Mutating an antibody Fv against a HigA2-like helix-turn-helix protein

A phenylalanine projecting from a helix is the landmark of this site, offering its ring to both chains of an antibody Fv. It belongs to the target, a HigA2-like helix-turn-helix domain-containing protein from Cyanobacteriota.

Target sequence: MTQEPVFEESSGNVFADLGLEDASELFMRGKIGIQVLRLLSQRNLKQREISELLGIPQPEVSHLMKGEFQRFSEGKLLIFLKRLDTEINLHLRPRHASGQSAETVISL

Starting Fv: VH: QVQLVQSGAEVKKPGASVKVSCKAFGYTFTSYVMHWVRQAPGQGLEWVGWIYAKRGSTNYAQKFQGRVTMTRDTSISTAYMELSRLRSDDTAVYYCARGGLNRLTMDIWGQGTMVTVSS VL: DIQMTQSPSSVSASVGDRVTIACRASESISFFLNWYQQRPGKAPQLLIYAADLLHSGVPSRFSGSGSGTDFTLTINSLQPEDFATYYCQQSNDELFTFGGGTKLEIK

Modelled complex:
Amino acid sequence: MTQEPVFEESSGNVFADLGLEDASELFMRGKIGIQVLRLLSQRNLKQREISELLGIPQPEVSHLMKGEFQRFSEGKLLIFLKRLDTEINLHLRPRHASGQSAETVISL
Amino acid sequence: QVQLVQSGAEVKKPGASVKVSCKAFGYTFTSYVMHWVRQAPGQGLEWVGWIYAKRGSTNYAQKFQGRVTMTRDTSISTAYMELSRLRSDDTAVYYCARGGLNRLTMDIWGQGTMVTVSS
Amino acid sequence: DIQMTQSPSSVSASVGDRVTIACRASESISFFLNWYQQRPGKAPQLLIYAADLLHSGVPSRFSGSGSGTDFTLTINSLQPEDFATYYCQQSNDELFTFGGGTKLEIK
Repeated sequence: MTQEPVFEESSGNVFADLGLEDASELFMRGKIGIQVLRLLSQRNLKQREISELLGIPQPEVSHLMKGEFQRFSEGKLLIFLKRLDTEINLHLRPRHASGQSAETVISL
Repeated sequence: QVQLVQSGAEVKKPGASVKVSCKAFGYTFTSYVMHWVRQAPGQGLEWVGWIYAKRGSTNYAQKFQGRVTMTRDTSISTAYMELSRLRSDDTAVYYCARGGLNRLTMDIWGQGTMVTVSS
Repeated sequence: DIQMTQSPSSVSASVGDRVTIACRASESISFFLNWYQQRPGKAPQLLIYAADLLHSGVPSRFSGSGSGTDFTLTINSLQPEDFATYYCQQSNDELFTFGGGTKLEIK
């Protein structure tokens, strides 16, 4: 009784491609975004350097550093983690998993 | 300037309902969830739930399932929490708080609304 | 639900002291832990998020540490305005929970 997510290249929304609800999408985007901020804080970079590292304009860096993660797709936030030399492991469990519904594990 | 302004204190009898409002200023209301947290006199903080202002979707702590209803009116940037079948142990200050970092923090808090339930 | 246990429930200290406050989760919450300060008669205020990141405007005498199940809040060189109640809160799952609080009182 395993639900495999369907991945389509037509969507930049990883959570929609995995069939997650809007509320779960918002929550997981927040967790990914916070990890991006943590890793950036460890590097003590100026906004111009963050812009070059992440491949986004400085205005977008400003939005990211304010925690406005809704301005970035989930796929984009995952790309930021990759550019921060972060190994990404996505673990999916059926919604019937005992004691933990809709579990997603991100190993960093 | 970002702030949250709540409705005034309420006194209710057991069995009644109360509806507390929380008006948002200085930010895009629909971009955030609104958390509700309560604090009984002399006690700690207790999370009640949240509402996503954009879609109206909600998530409630299990303790409040069936008694709490959270709504919002996006035209006036206002969130509401209604608690029904009140009992004396529902006496508390009820706070709204903006969900920062895609709801993972409570970064802006209202001033609180005292709800007193007494016979 | 993930249970959050704070210790001590209260602590007395003097201005200038260094104080640590502990928070333990009933299961791993990685680094998804926030700290709040509540001064008497006021709403709580966010201090720290993601275990060790200071919220905007928070003085550098505040610091957080820990991951997994064990976390601490440290206040270096206590100031008069720091006498308040401190709460931890997990944001690892969708059903948020607070610790019981730690009241920091003037000695």

Every structure and every effect on binding described here comes from a model that predicts and rates the complex, and none is measured. Heavy and light chain residues carry the prefixes H: and L:, target residues have no prefix, and numbering is sequential along each chain.

In the starting design that phenylalanine, F27, lies against H:R103, H:L104, L:E94 and L:F96. CDR-H2 meets D22, A23 and L26, CDR-H3 extends over G30 to I34, G67 and F69, and the light chain covers K31, Q35 and R38. Each mutant is made from, and compared with, the best design so far, called the incumbent.

1. What does H:S31D, in CDR-H1, do to the starting design? It is predicted to be harmless but brings no gain, so the incumbent stays. Serine only grazes Q70, and aspartate does the same. The added charge finds no positive partner on the target, which may be why it matters so little.

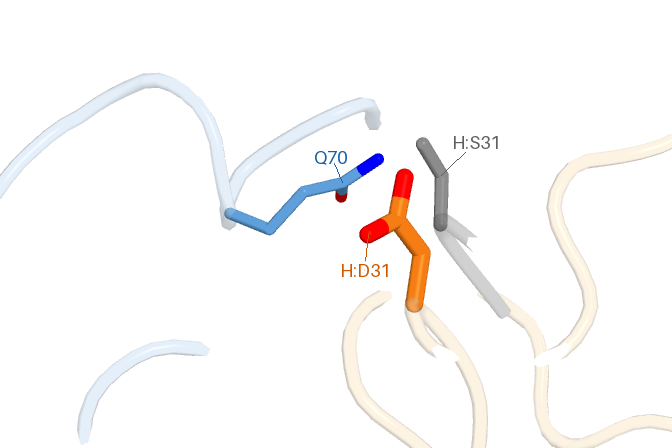
H:S31D is shown beside Q70, with the old side chain in gray, the new one in orange and the target residue in blue. Only one of the repeated predictions is pictured each time, with dashes for its possible hydrogen bonds; the text counts only contacts that most of the models share.

2. How does H:N102G, in CDR-H3, fare? The mutation is computed to be favorable, and this mutant becomes the incumbent. Asparagine hydrogen-bonds to the backbone of L26 and rests against L26 and G30, whereas glycine only brushes L26, F27, G30 and F69. Lost contacts do not explain a gain. One possibility is that glycine, flexible and without a side chain, lets the loop settle against the helix with less strain.

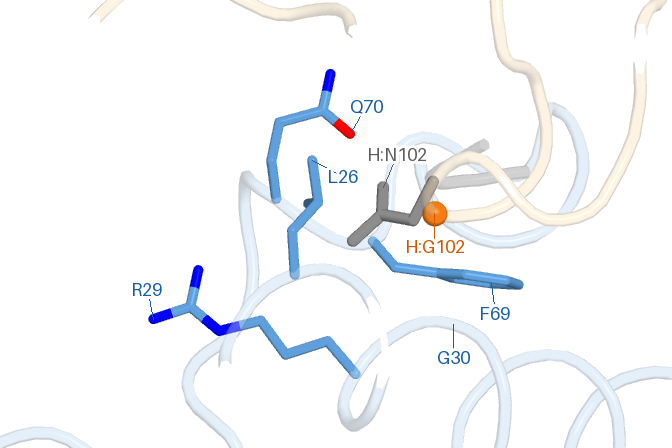
H:N102G is shown with target residues L26, R29, G30, F69 and Q70.

3. With H:G102 in place, what comes of H:S31D? The mutant is about as likely to bind as the incumbent, by the model, and is set aside. Aspartate now rests against Q70, which serine scarcely reaches, but closer contact at this edge of the site appears to be worth little.

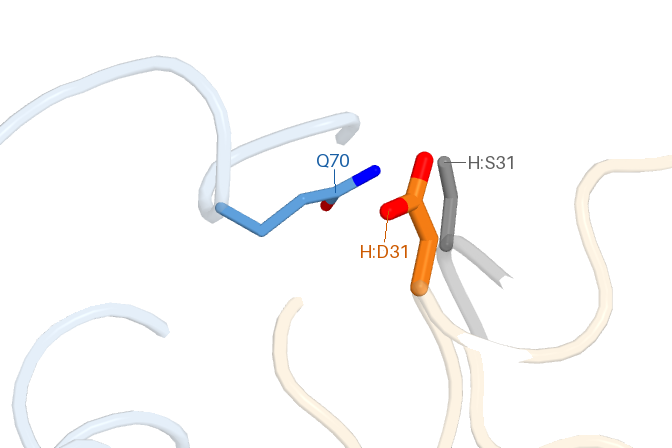
H:S31D is drawn next to the target's Q70.

4. What follows from H:R103I, in CDR-H3? It is predicted to be helpful and joins H:N102G in the incumbent. Arginine hydrogen-bonds to the backbone of A23 and lies against F27. Isoleucine gives up that bond, keeps F27 and adds L26. A compact hydrophobic side chain plausibly suits this leucine and phenylalanine surface better than a long, charged one that is costly to take out of water.

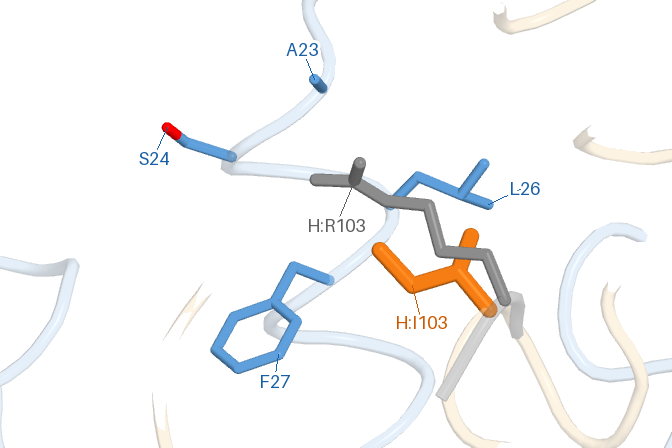
H:R103I appears with target residues A23, S24, L26 and F27.

5. How does L:F31D, in CDR-L1, compare? It is about level by the score, so phenylalanine stays. The ring lies across I34, Q35 and R38. Aspartate loses I34 but hydrogen-bonds to Q35 and forms a salt bridge with R38. That arginine also gains a salt bridge with L:D52 and a hydrogen bond to the backbone of L:A50, while H:R55 loses contact with E21. The polar gains seem roughly to offset the lost packing.

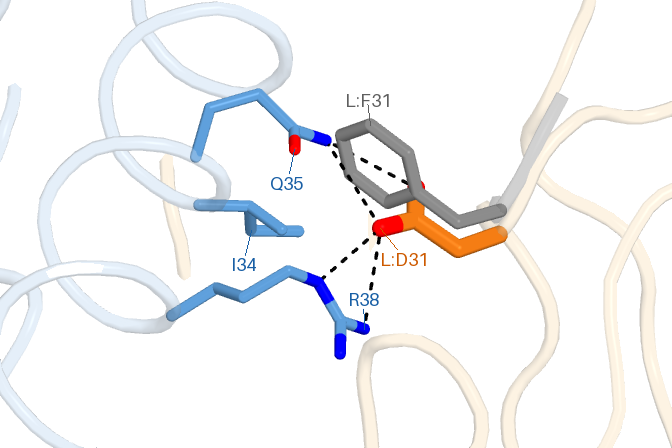
L:F31D is shown with target residues I34, Q35 and R38.

6. What is the effect of H:L101V, in CDR-H3? It is computed to be neutral and is not kept. Leucine touches I34, G67 and F69, and the shorter valine retains I34 and F69. Meanwhile the backbones of H:G102 and G67 form a hydrogen bond, and H:R55 leaves E21. The new bond may make up for the smaller side chain.

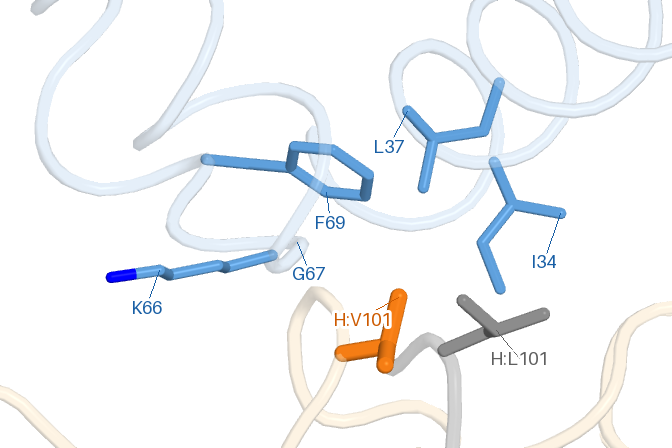
H:L101V is drawn among target residues I34, L37, K66, G67 and F69.

7. Where does L:D93H, in CDR-L3, leave the design? By the model, it is neither more nor less likely to bind, and the incumbent stands. Both side chains merely skim F27. Farther off, H:W50 meets L26, H:S57 hydrogen-bonds to D22, and H:R55 trades its E21 contact for a salt bridge with D22, all without a net benefit.

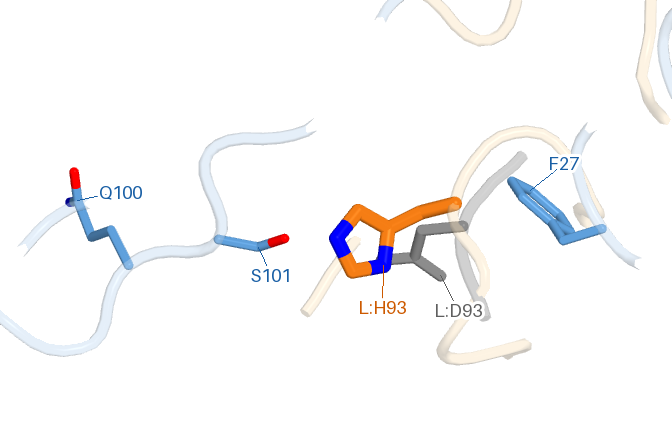
L:D93H appears with target residues F27, Q100 and S101.

8. What does H:S31D do in an incumbent carrying H:N102G+H:R103I? It is predicted to be harmless, with no advantage, and serine remains. Here both serine and aspartate lie against Q70. H:R55 leaves E21 for a salt bridge with D22, and H:S57 gains a hydrogen bond to D22. Across these backgrounds, the site seems indifferent to which of these small polar residues faces Q70.

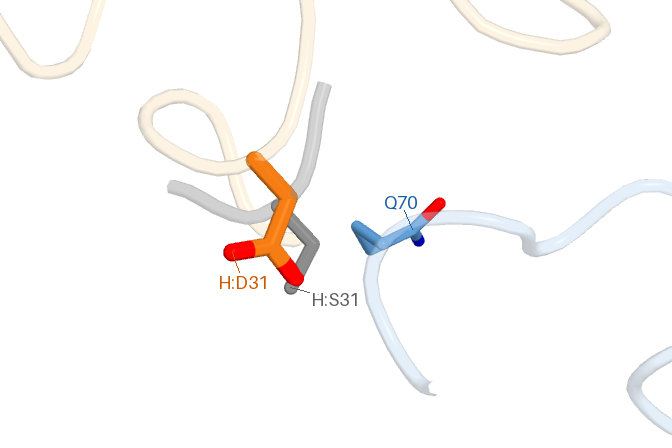
H:S31D is shown alongside Q70 of the target.

9. How does L:D93S, in CDR-L3, turn out? The score puts it about even with the incumbent, which stays. Serine, like aspartate, hardly reaches F27, while elsewhere H:W50 picks up L26 and H:R55 loses E21. Similar results for aspartate, histidine and serine suggest that this side chain contributes little to the interface.

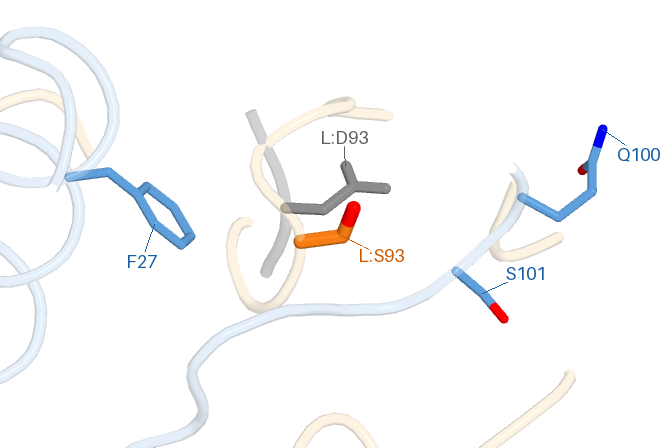
L:D93S is drawn with target residues F27, Q100 and S101.

10. What happens with L:L53Y, in CDR-L2? It is predicted to be harmful, so leucine is retained. Leucine simply leans on R38. Tyrosine keeps that contact, reaches S41, and hydrogen-bonds to S41 and the backbone of R38. H:R55 loses E21, but it also does so in neutral mutants, so the contacts leave the decline unexplained. Perhaps fitting the larger ring costs more than its exposed hydrogen bonds return.

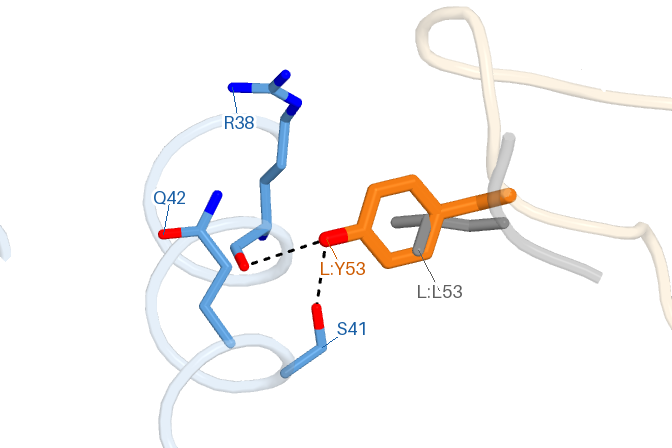
L:L53Y is shown with target residues R38, S41 and Q42.

11. What does the model make of H:L101M, in CDR-H3? This mutant is superior by the score and becomes the incumbent. Methionine preserves leucine's contacts with I34, G67 and F69 and extends to L37. Since valine and leucine fare alike and neither packs against L37, the longer, flexible side chain probably helps by filling more of this hydrophobic patch. H:R55 also moves from E21 to lie against D22 and form a salt bridge, although that bridge appears in neutral mutants too.

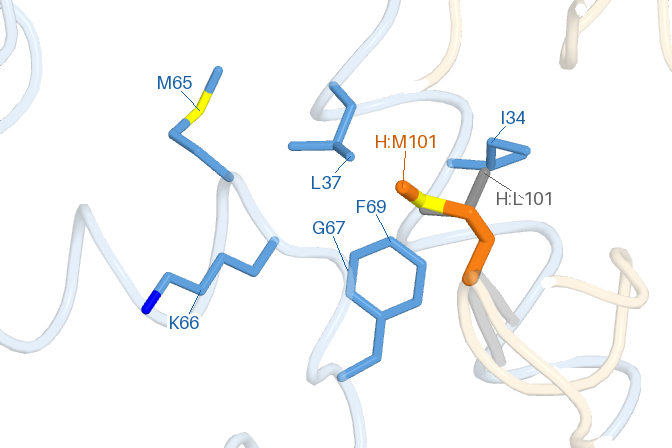
H:L101M appears among target residues I34, L37, M65, K66, G67 and F69.

12. What results from L:L95R, in CDR-L3? The mutation is computed to be neutral and is left out. Neither leucine nor arginine makes lasting contact with the target, which probably explains why so large a chemical change has so little effect.

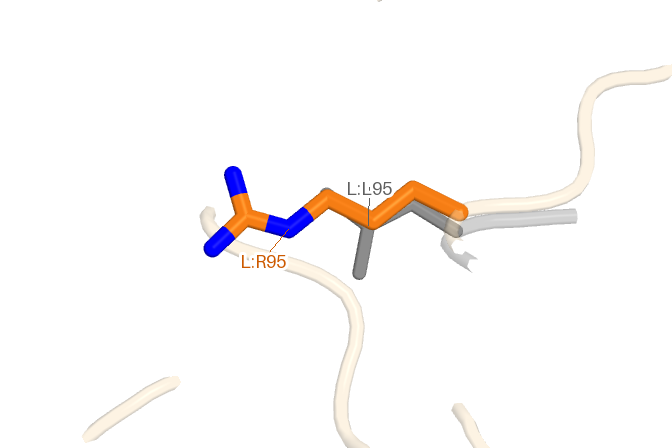
L:L95R is shown with no target residue near enough to be drawn.

13. How does the design respond to L:N92D, in CDR-L3? It is about equally likely to bind, by the model, so asparagine stays. Asparagine hydrogen-bonds to K31 through both its backbone and its side chain. Aspartate keeps the backbone bond and makes a salt bridge with its side chain, while H:R55 stops packing against D22. The cost of stripping water from the new charge may cancel its attraction to the lysine.

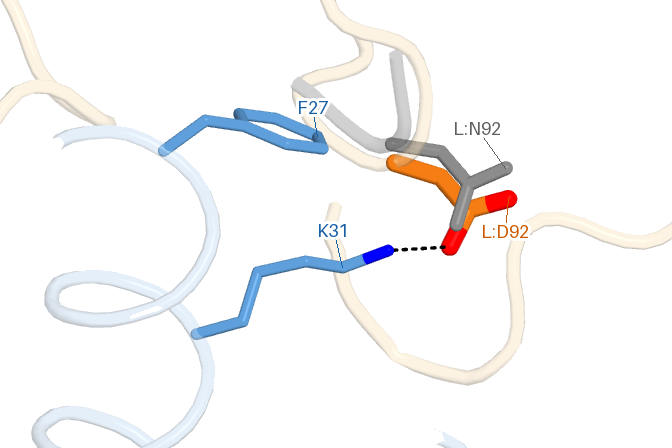
L:N92D is drawn with target residues F27 and K31.

14. What about L:N92E, at the same position? It roughly ties with the incumbent by the score and is not adopted. Glutamate keeps the backbone bond to K31 and replaces asparagine's side-chain bond with a salt bridge, and L:E94 gains contact with A23. K31 appears about as well served by a neutral amide as by either acid.

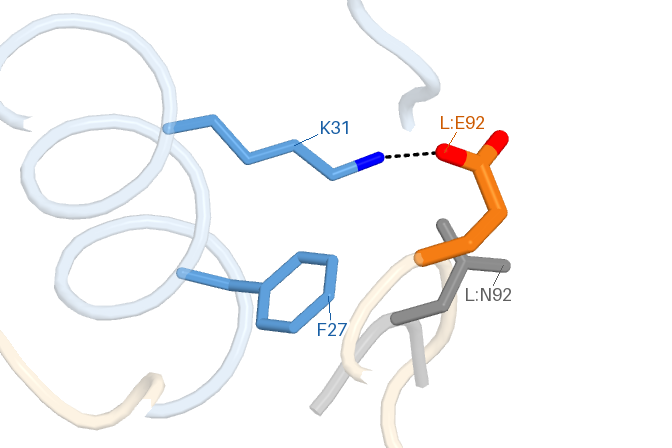
L:N92E appears beside target residues F27 and K31.

15. What is the outcome of L:S30D, in CDR-L1? It is predicted to be harmless without helping, and the incumbent holds. Neither serine nor aspartate keeps in touch with the target, so the added charge presumably has nothing close enough to pair with.

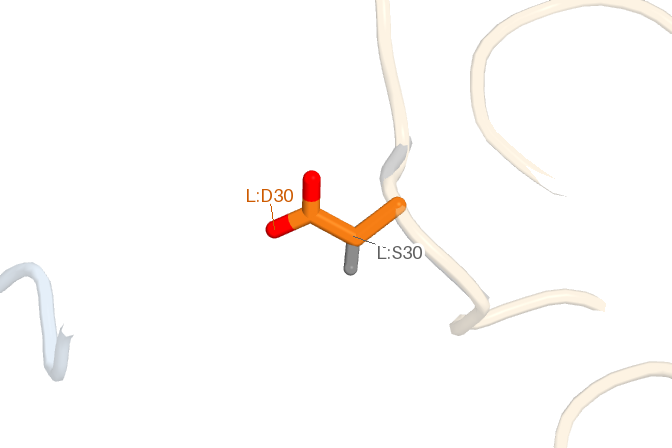
L:S30D is shown without target residues, as none lies close enough to draw.

The best design overall carries H:L101M+H:N102G+H:R103I, all in CDR-H3. By the model it is far more likely to bind than the starting Fv, though confidence in its predicted interface is only moderate.

Final Fv: VH: QVQLVQSGAEVKKPGASVKVSCKAFGYTFTSYVMHWVRQAPGQGLEWVGWIYAKRGSTNYAQKFQGRVTMTRDTSISTAYMELSRLRSDDTAVYYCARGGMGILTMDIWGQGTMVTVSS VL: DIQMTQSPSSVSASVGDRVTIACRASESISFFLNWYQQRPGKAPQLLIYAADLLHSGVPSRFSGSGSGTDFTLTINSLQPEDFATYYCQQSNDELFTFGGGTKLEIK

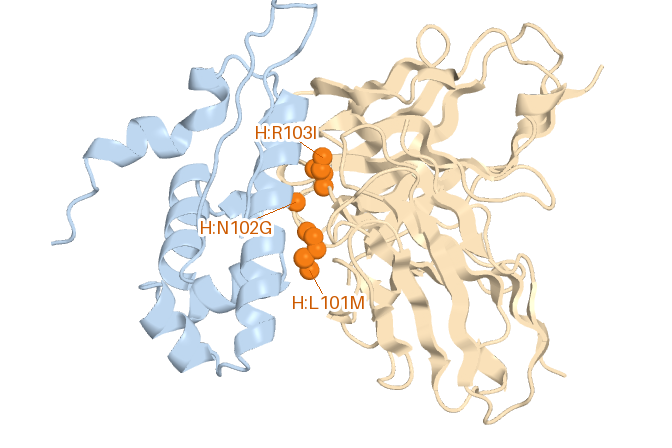
The whole final complex is shown with the target in pale blue, the binder in pale orange and the side chains that differ from the start as orange spheres.

Against this target, the predictions favor a hydrophobic CDR-H3 that fits closely over L26, F27, G30, I34, L37 and F69. They prefer a long, flexible side chain at H:101, where methionine reaches L37, and a compact nonpolar one at H:103, where isoleucine covers L26 and F27. Between them they prefer glycine to asparagine at H:102, whose backbone hydrogen-bonds to that of G67 in the final complex. H:L104, L:F96, L:F32, H:W50 and H:Y52 complete the packing, although no mutant tests them.

Around this core, the modelled interface pairs H:R55 with D22 and E25, L:E94 with S24, and L:N92 with K31. An amide or an acid serves at L:92, and either phenylalanine or aspartate at L:31. The predictions argue against tyrosine in place of leucine at L:53, and they give no reward for extra charge at H:31, L:30 or L:95. Nor do they favor adding hydrogen bonds or salt bridges for their own sake: the computed gains appear to come from a better fit to the nonpolar center of the site.